The target is a TFIIB-like protein from Actinomycetes.

Target sequence: MDDERARSDHRFRDKGWRLWDFAQEIFVRCPRCGGRAAVFVHPDHREEGRSAVLRLIAPHRLSCLGCGHTASWAPRTGPGGSPTYLPRLSGPDDPFFGLPLWLQRPCCGGRILWAYNTAHVDVLEQYVAARLRERHSWTGSGSLLEHLPAWMKSAGNRDDVLRALRALRADA

Starting minibinder: MKTKKEKEYEKELKEDIFVVIVVYDQFRKNGYYSNGKPFTKEEFKRFSLEELDLEDDELFEKAFEEVYEEFKKRQ

Predicted starting complex, target first:
Amino acid sequence: MDDERARSDHRFRDKGWRLWDFAQEIFVRCPRCGGRAAVFVHPDHREEGRSAVLRLIAPHRLSCLGCGHTASWAPRTGPGGSPTYLPRLSGPDDPFFGLPLWLQRPCCGGRILWAYNTAHVDVLEQYVAARLRERHSWTGSGSLLEHLPAWMKSAGNRDDVLRALRALRADA
Amino acid sequence: MKTKKEKEYEKELKEDIFVVIVVYDQFRKNGYYSNGKPFTKEEFKRFSLEELDLEDDELFEKAFEEVYEEFKKRQ
Repeated sequence: MDDERARSDHRFRDKGWRLWDFAQEIFVRCPRCGGRAAVFVHPDHREEGRSAVLRLIAPHRLSCLGCGHTASWAPRTGPGGSPTYLPRLSGPDDPFFGLPLWLQRPCCGGRILWAYNTAHVDVLEQYVAARLRERHSWTGSGSLLEHLPAWMKSAGNRDDVLRALRALRADA
Repeated sequence: MKTKKEKEYEKELKEDIFVVIVVYDQFRKNGYYSNGKPFTKEEFKRFSLEELDLEDDELFEKAFEEVYEEFKKRQ
């Protein structure tokens, strides 16, 4: 088989993912039973052509298949039309209900590694594992990977971060 | 002279731009996924064009400038 083609297949390509590209389904700890629940855009607002950033201000639902718990979230606008109740894009709690993320683990001497879902874990793991990516490429966009904290990118933490990411995938 | 439809579009455009700016600013401010570097006005403009799939025309420029000035007042 062609060795040149095999070598070219090992590159990691940062496609400019933003954090909210992973927010369509967020695993959380159910506040009622403690099992895994999901937070997602309300089905009536899942328009495919709508920008991912604008979907963040659409109504959202929480659903726990284990115990049947559900909840609803919706943003509000104040006088003047500005949003007054925006999602908090901050882990280790979900942006809408403020519940603990299902995918979180301690890492790296007192840090918390978290992710919204398995697709989020996959991108983080590919980025951290890729040797070429660490040496060559920081796109100048508002991408998730450009804005990762230094402790996730540190050579000294690489094995710990990869171990934690693999554990997060197993927890999903 | 602007029609009712043109005024409605402009209002909607400004609202969408504002959401983009605020979401990106919040993303920068959250330490876990932030490099601590503030976004520039030009970066917010690029994000707005990209997220909303818009051309950089005269209407967009005016709307963005107005929204960005309002955003700055709130800082």

Every structure and every change in binding here comes from computation, not measurement.

## Tyr24Leu

What the Tyr24Leu swap does to predicted binding is reduce it sharply. Tyr24, on the binder's first helix, rests against the target's Trp20 and Gly142, whereas leucine reaches only Trp20. A purely greasy side chain may be a poor substitute for a ring with a polar edge. We keep the starting design as our parent sequence.

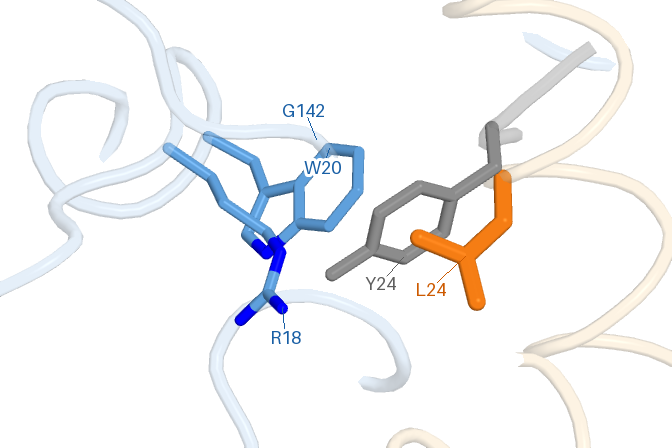
Tyr24Leu beside target Arg18, Trp20 and Gly142, with the old side chain gray, the new one orange and target residues blue. In every panel, a dashed line is a polar contact in that particular model; the text follows the consensus of the predictions, so the two can differ.

## Tyr24His

A first look at Tyr24His suggests it helps predicted binding. Histidine also gives up target Gly142, so that loss alone hardly explains leucine's result. It keeps a ring against the target's Trp20 and adds a hydrogen bond to Arg18, a plausible source of the gain. This mutant becomes the parent sequence.

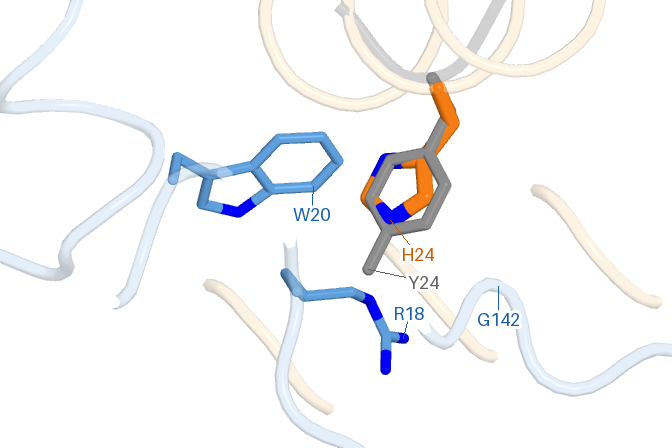
Tyr24His with target Arg18, Trp20 and Gly142.

## Phe27Thr and Phe47Val

The binder bearing Phe27Thr and Phe47Val is predicted to underperform the parent sequence. Phe27, on the first helix, spans target Leu19, Trp20, Leu144 and His147, while threonine retains just Trp20. On the second helix, Phe47 covers target Ser141 and Gly142, while valine only grazes Arg18 and Ser141. Both swaps shrink a large ring, and either could be responsible.

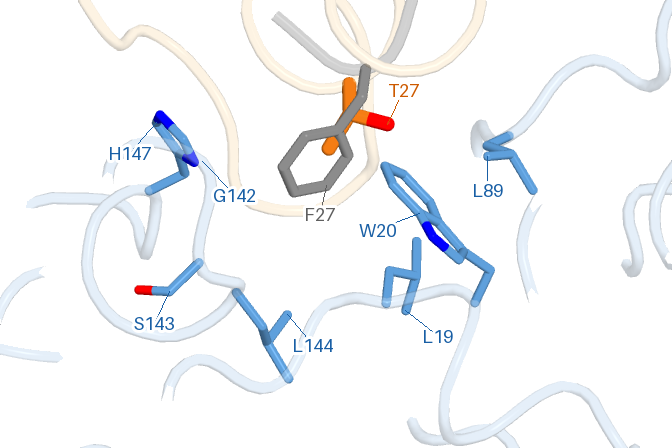
Phe27Thr with target Leu19, Trp20, Leu89, Gly142, Ser143, Leu144 and His147.

## Phe47Tyr and Leu52Thr

Next we assess Phe47Tyr with Leu52Thr, and the modelled binder falls far below the parent sequence. Tyrosine gains a hydrogen bond to the backbone of target Ser141 but leaves Gly142. Further along the second helix, threonine drops Leu52's hydrophobic contact with target Leu54. The binder's Glu50 and Glu51 also lose their salt bridges to target Arg18. One new hydrogen bond apparently cannot cover these losses.

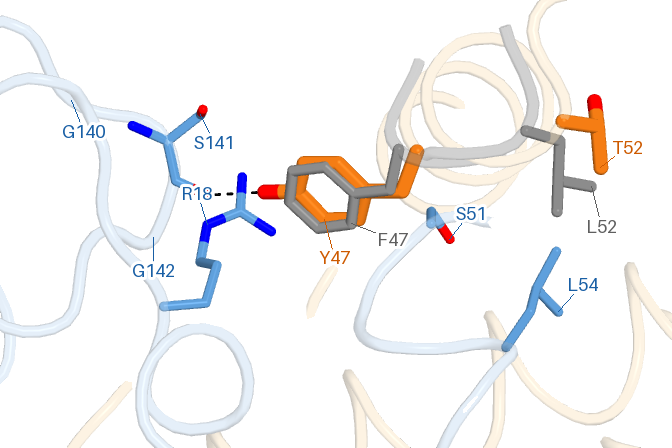
Phe47Tyr and Leu52Thr with target Arg18, Ser51, Leu54, Gly140, Ser141 and Gly142.

## Val23Ile and Glu51Tyr

With Val23Ile and Glu51Tyr, computed binding is likely much worse than the parent's. Val23, on the first helix, nestles among target Trp20, Val53 and Leu56. Glu51, on the second, forms a salt bridge with target Arg18 and a hydrogen bond with Trp20. The mutant has no reliable placement, so we cannot read its contacts, though losing the charge is a reasonable suspect.

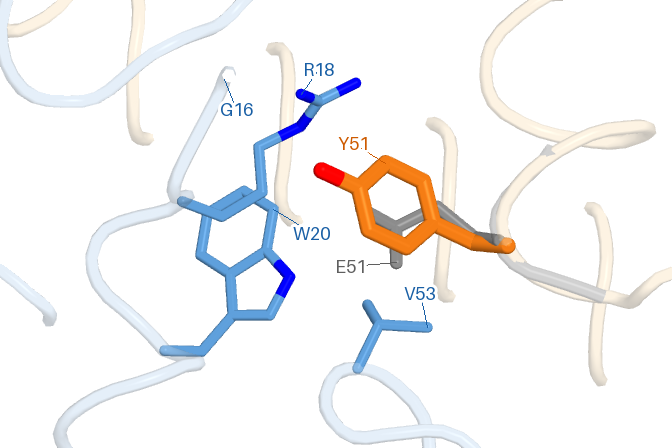
Glu51Tyr laid onto the earlier design's pose, with target Gly16, Arg18, Trp20 and Val53.

## Val23Ala and Tyr33Phe

The predicted effect of Val23Ala with Tyr33Phe is to weaken binding relative to the parent sequence. Alanine keeps target Trp20 but falls short of Val53 and Leu56. In the binder's loop, phenylalanine leans on target His147 just as tyrosine does. That points toward an underfilled hydrophobic patch at position 23, without isolating it.

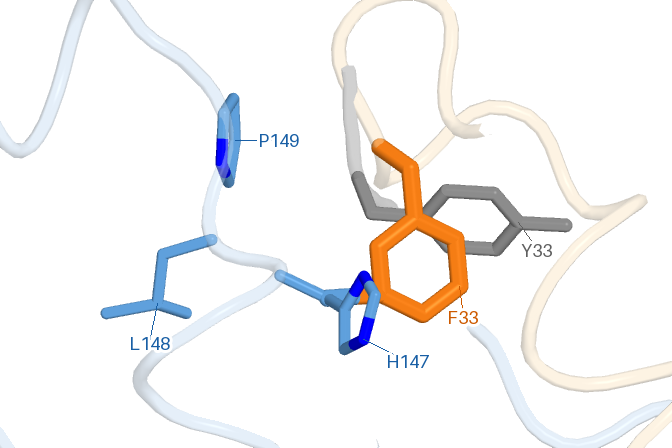
Tyr33Phe with target His147, Leu148 and Pro149.

## Gly31Val and Glu51Asp

At a glance, Gly31Val with Glu51Asp seems to help binding in the model. Gly31, in the binder's loop, has no lasting contact, whereas valine reaches the hydrophobic side chains of target Leu19, Leu89 and Trp114. Aspartate, shorter than glutamate, lets go of target Trp20 but preserves the Arg18 salt bridge. The binder's His24 loses its hydrogen bond to that arginine, so the bond appears dispensable here.

The new packing is an attractive explanation, but the swaps arrive together. We carry both forward, alongside His24, as the parent sequence.

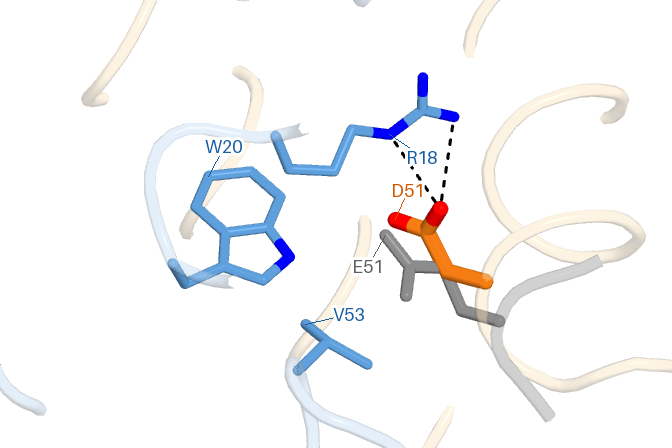
Glu51Asp with target Arg18, Trp20 and Val53.

## Phe39Met and Arg46Asn

The mutant bearing Phe39Met and Arg46Asn is expected to bind less well than the parent sequence. Phe39, in the loop, lies against target Ser141 and His147, and Arg46, on the second helix, hydrogen-bonds to Ser141. Neither replacement holds on to the target, perhaps because methionine lacks the flat face and asparagine the reach.

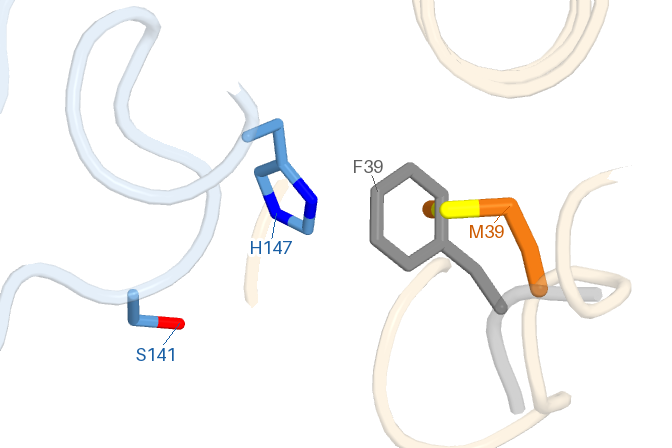
Phe39Met with target Ser141 and His147.

## Val23Gly and Ser34Arg

Assessing Val23Gly with Ser34Arg, we get a binder predicted to do far worse than the parent sequence. No trustworthy pose emerges. Glycine removes the side chain that meets target Trp20 and Leu56, and may loosen the helix. Ser34, in the loop, has no stable contact to lose, although the arginine could do harm of its own.

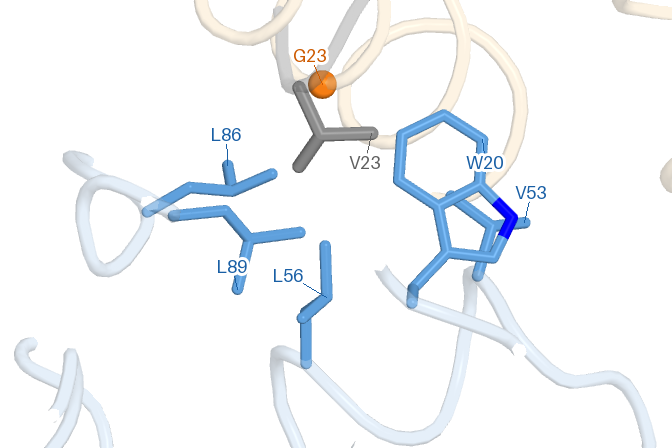
Val23Gly with target Trp20, Val53, Leu56, Leu86 and Leu89.

## Val23Asp and Phe47Glu

For Val23Asp with Phe47Glu, the modelled interface is likely far poorer than the parent's. Again the binder's placement is uncertain. These swaps put acids where valine meets target Trp20 and Leu56 and where phenylalanine covers Ser141 and Gly142. Burying charge at either site is probably costly.

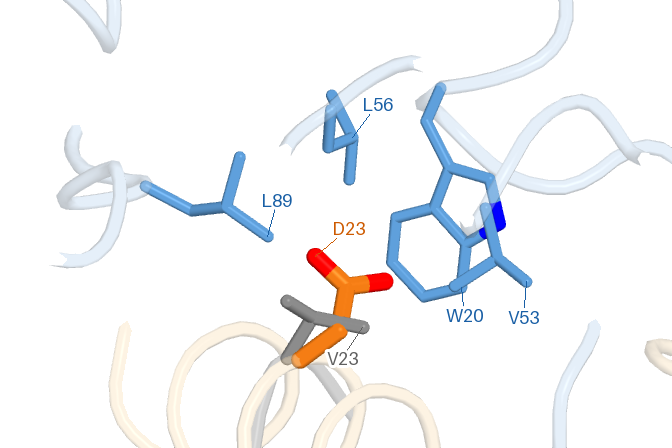
Val23Asp laid onto the earlier design's pose, with target Trp20, Val53, Leu56 and Leu89.

## Asp51Pro

What Asp51Pro does to computed binding is lower it relative to the parent sequence. Asp51 makes the salt bridge to target Arg18, a backbone hydrogen bond to Ser51 and a contact with Val53. Proline merely brushes the latter two residues. It has neither a charge nor a backbone NH, and either absence could matter.

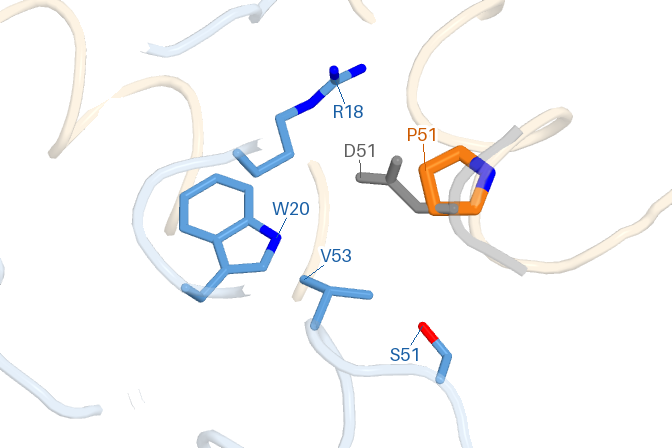
Asp51Pro with target Arg18, Trp20, Ser51 and Val53.

## Phe27Asn

A quick look at Phe27Asn suggests it badly hurts predicted binding. Phe27 sits against target Leu19, Leu144 and His147, and with asparagine the model finds no convincing pose. This swap stands alone, so it is our clearest hint that the site needs a large hydrophobic side chain.

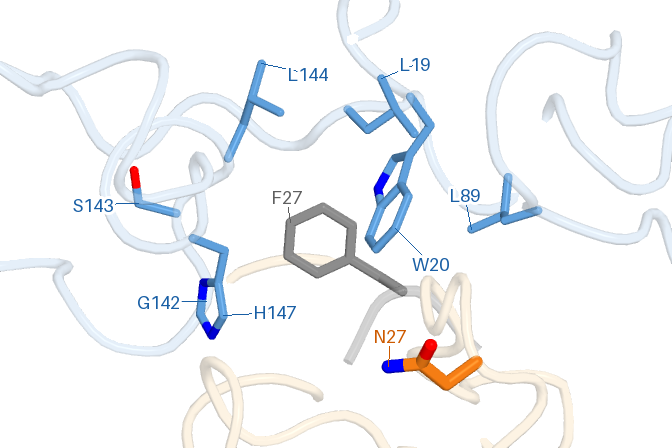
Phe27Asn laid onto the earlier design's pose, with target Leu19, Trp20, Leu89, Gly142, Ser143, Leu144 and His147.

## Val23Leu

The binder bearing Val23Leu is predicted to perform about like the parent sequence. Leucine keeps target Trp20 and Leu56 and adds Leu89, while the binder's Arg46 and Asp51 slip from target Ser141 and Val53, respectively. The patch seems to accept a larger hydrophobic residue without rewarding it, and valine stays.

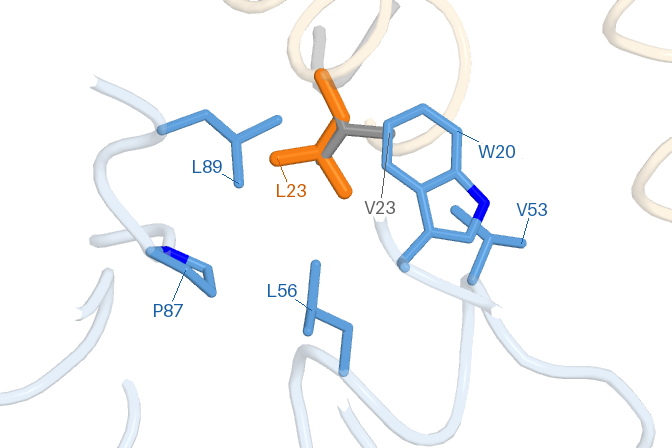
Val23Leu with target Trp20, Val53, Leu56, Pro87 and Leu89.

## Glu50Tyr and Leu52Ile

When we assess Glu50Tyr with Leu52Ile, the mutant trails the parent sequence in predicted binding. On the second helix, Glu50 trades its salt bridge with target Arg18 for a tyrosine contact with Trp138. Isoleucine, branched nearer the backbone than leucine, scarcely meets target Leu54. Either loss might account for the decline.

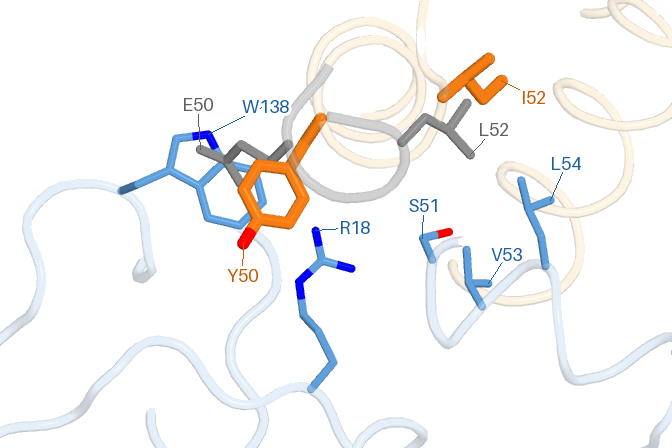
Glu50Tyr and Leu52Ile with target Arg18, Ser51, Val53, Leu54 and Trp138.

## Asp51Asn

With Asp51Asn, expected binding is likely much weaker than the parent's. Asparagine is nearly the same shape and keeps the backbone hydrogen bond to target Ser51 and the contact with Val53, but the Arg18 salt bridge disappears. That argues for the charge itself. The contacts do not explain why asparagine fares worse than proline.

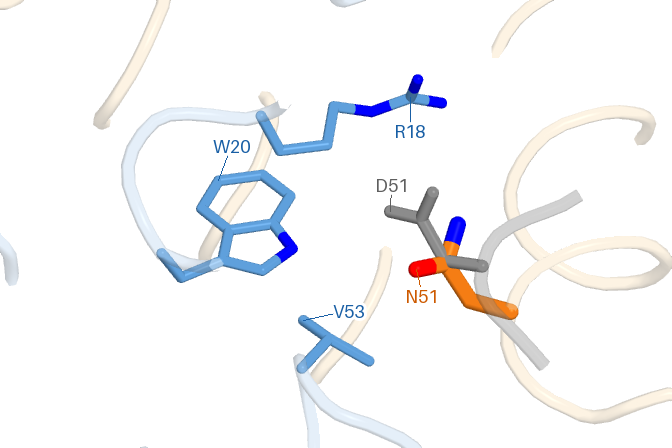
Asp51Asn with target Arg18, Trp20 and Val53.

## Arg28Lys and Glu50Asp

What Arg28Lys with Glu50Asp does to predicted binding is essentially nothing. On the first helix, lysine still touches target His147 but lacks arginine's hydrogen bond to it. The shorter acid at position 50 loses the salt bridge and only skims target Arg18. Both bonds therefore look secondary, and the parent sequence stands.

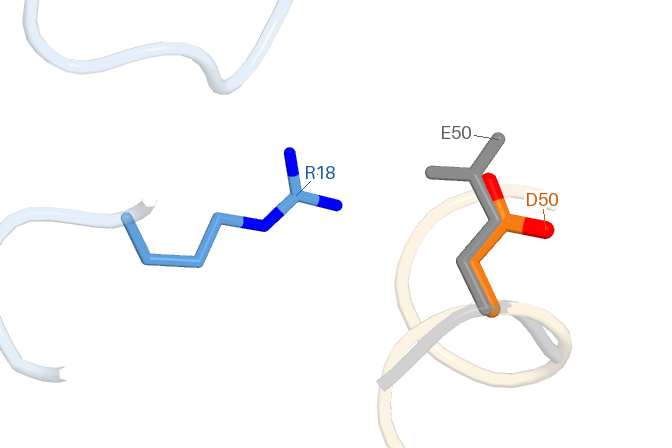
Glu50Asp with target Arg18.

## What this target wants

The best design carries Tyr24His, Gly31Val and Glu51Asp. It has a confidently modelled interface and is predicted to bind better than the starting minibinder.

Final sequence: MKTKKEKEYEKELKEDIFVVIVVHDQFRKNVYYSNGKPFTKEEFKRFSLEDLDLEDDELFEKAFEEVYEEFKKRQ

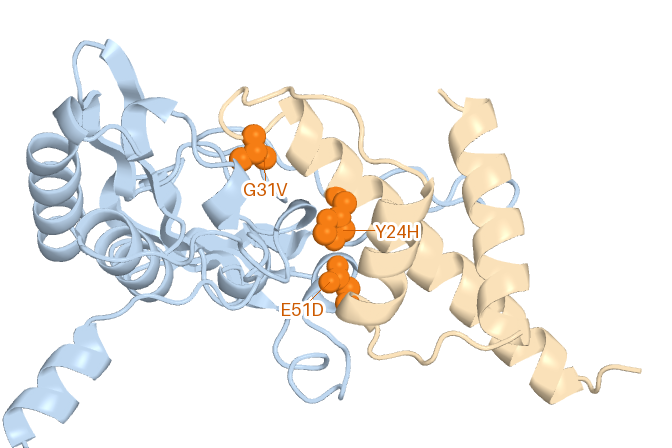
The whole final complex, with the target pale blue, the binder pale orange and side chains that differ from the start as orange spheres.

On the binder's first helix, the predictions favor valine or leucine at 23 against target Trp20 and Leu56, histidine at 24 beside Arg18 and Trp20, and phenylalanine at 27 against Leu19, Leu144 and His147. On the second helix, they favor an acid at 51 facing target Arg18.

With less certainty, since these positions change only in pairs, they favor the binder's Val31 against target Leu19, Leu89 and Trp114, its Phe39, Arg46 and Phe47 around target Ser141, and its Leu52 against target Leu54.

They weigh against leucine at binder position 24, small polar residues at 27, neutral residues at 51 and, probably, tiny or charged residues at 23. Overall, the predictions favor keeping the hydrophobic patches filled and the salt bridge from position 51 intact.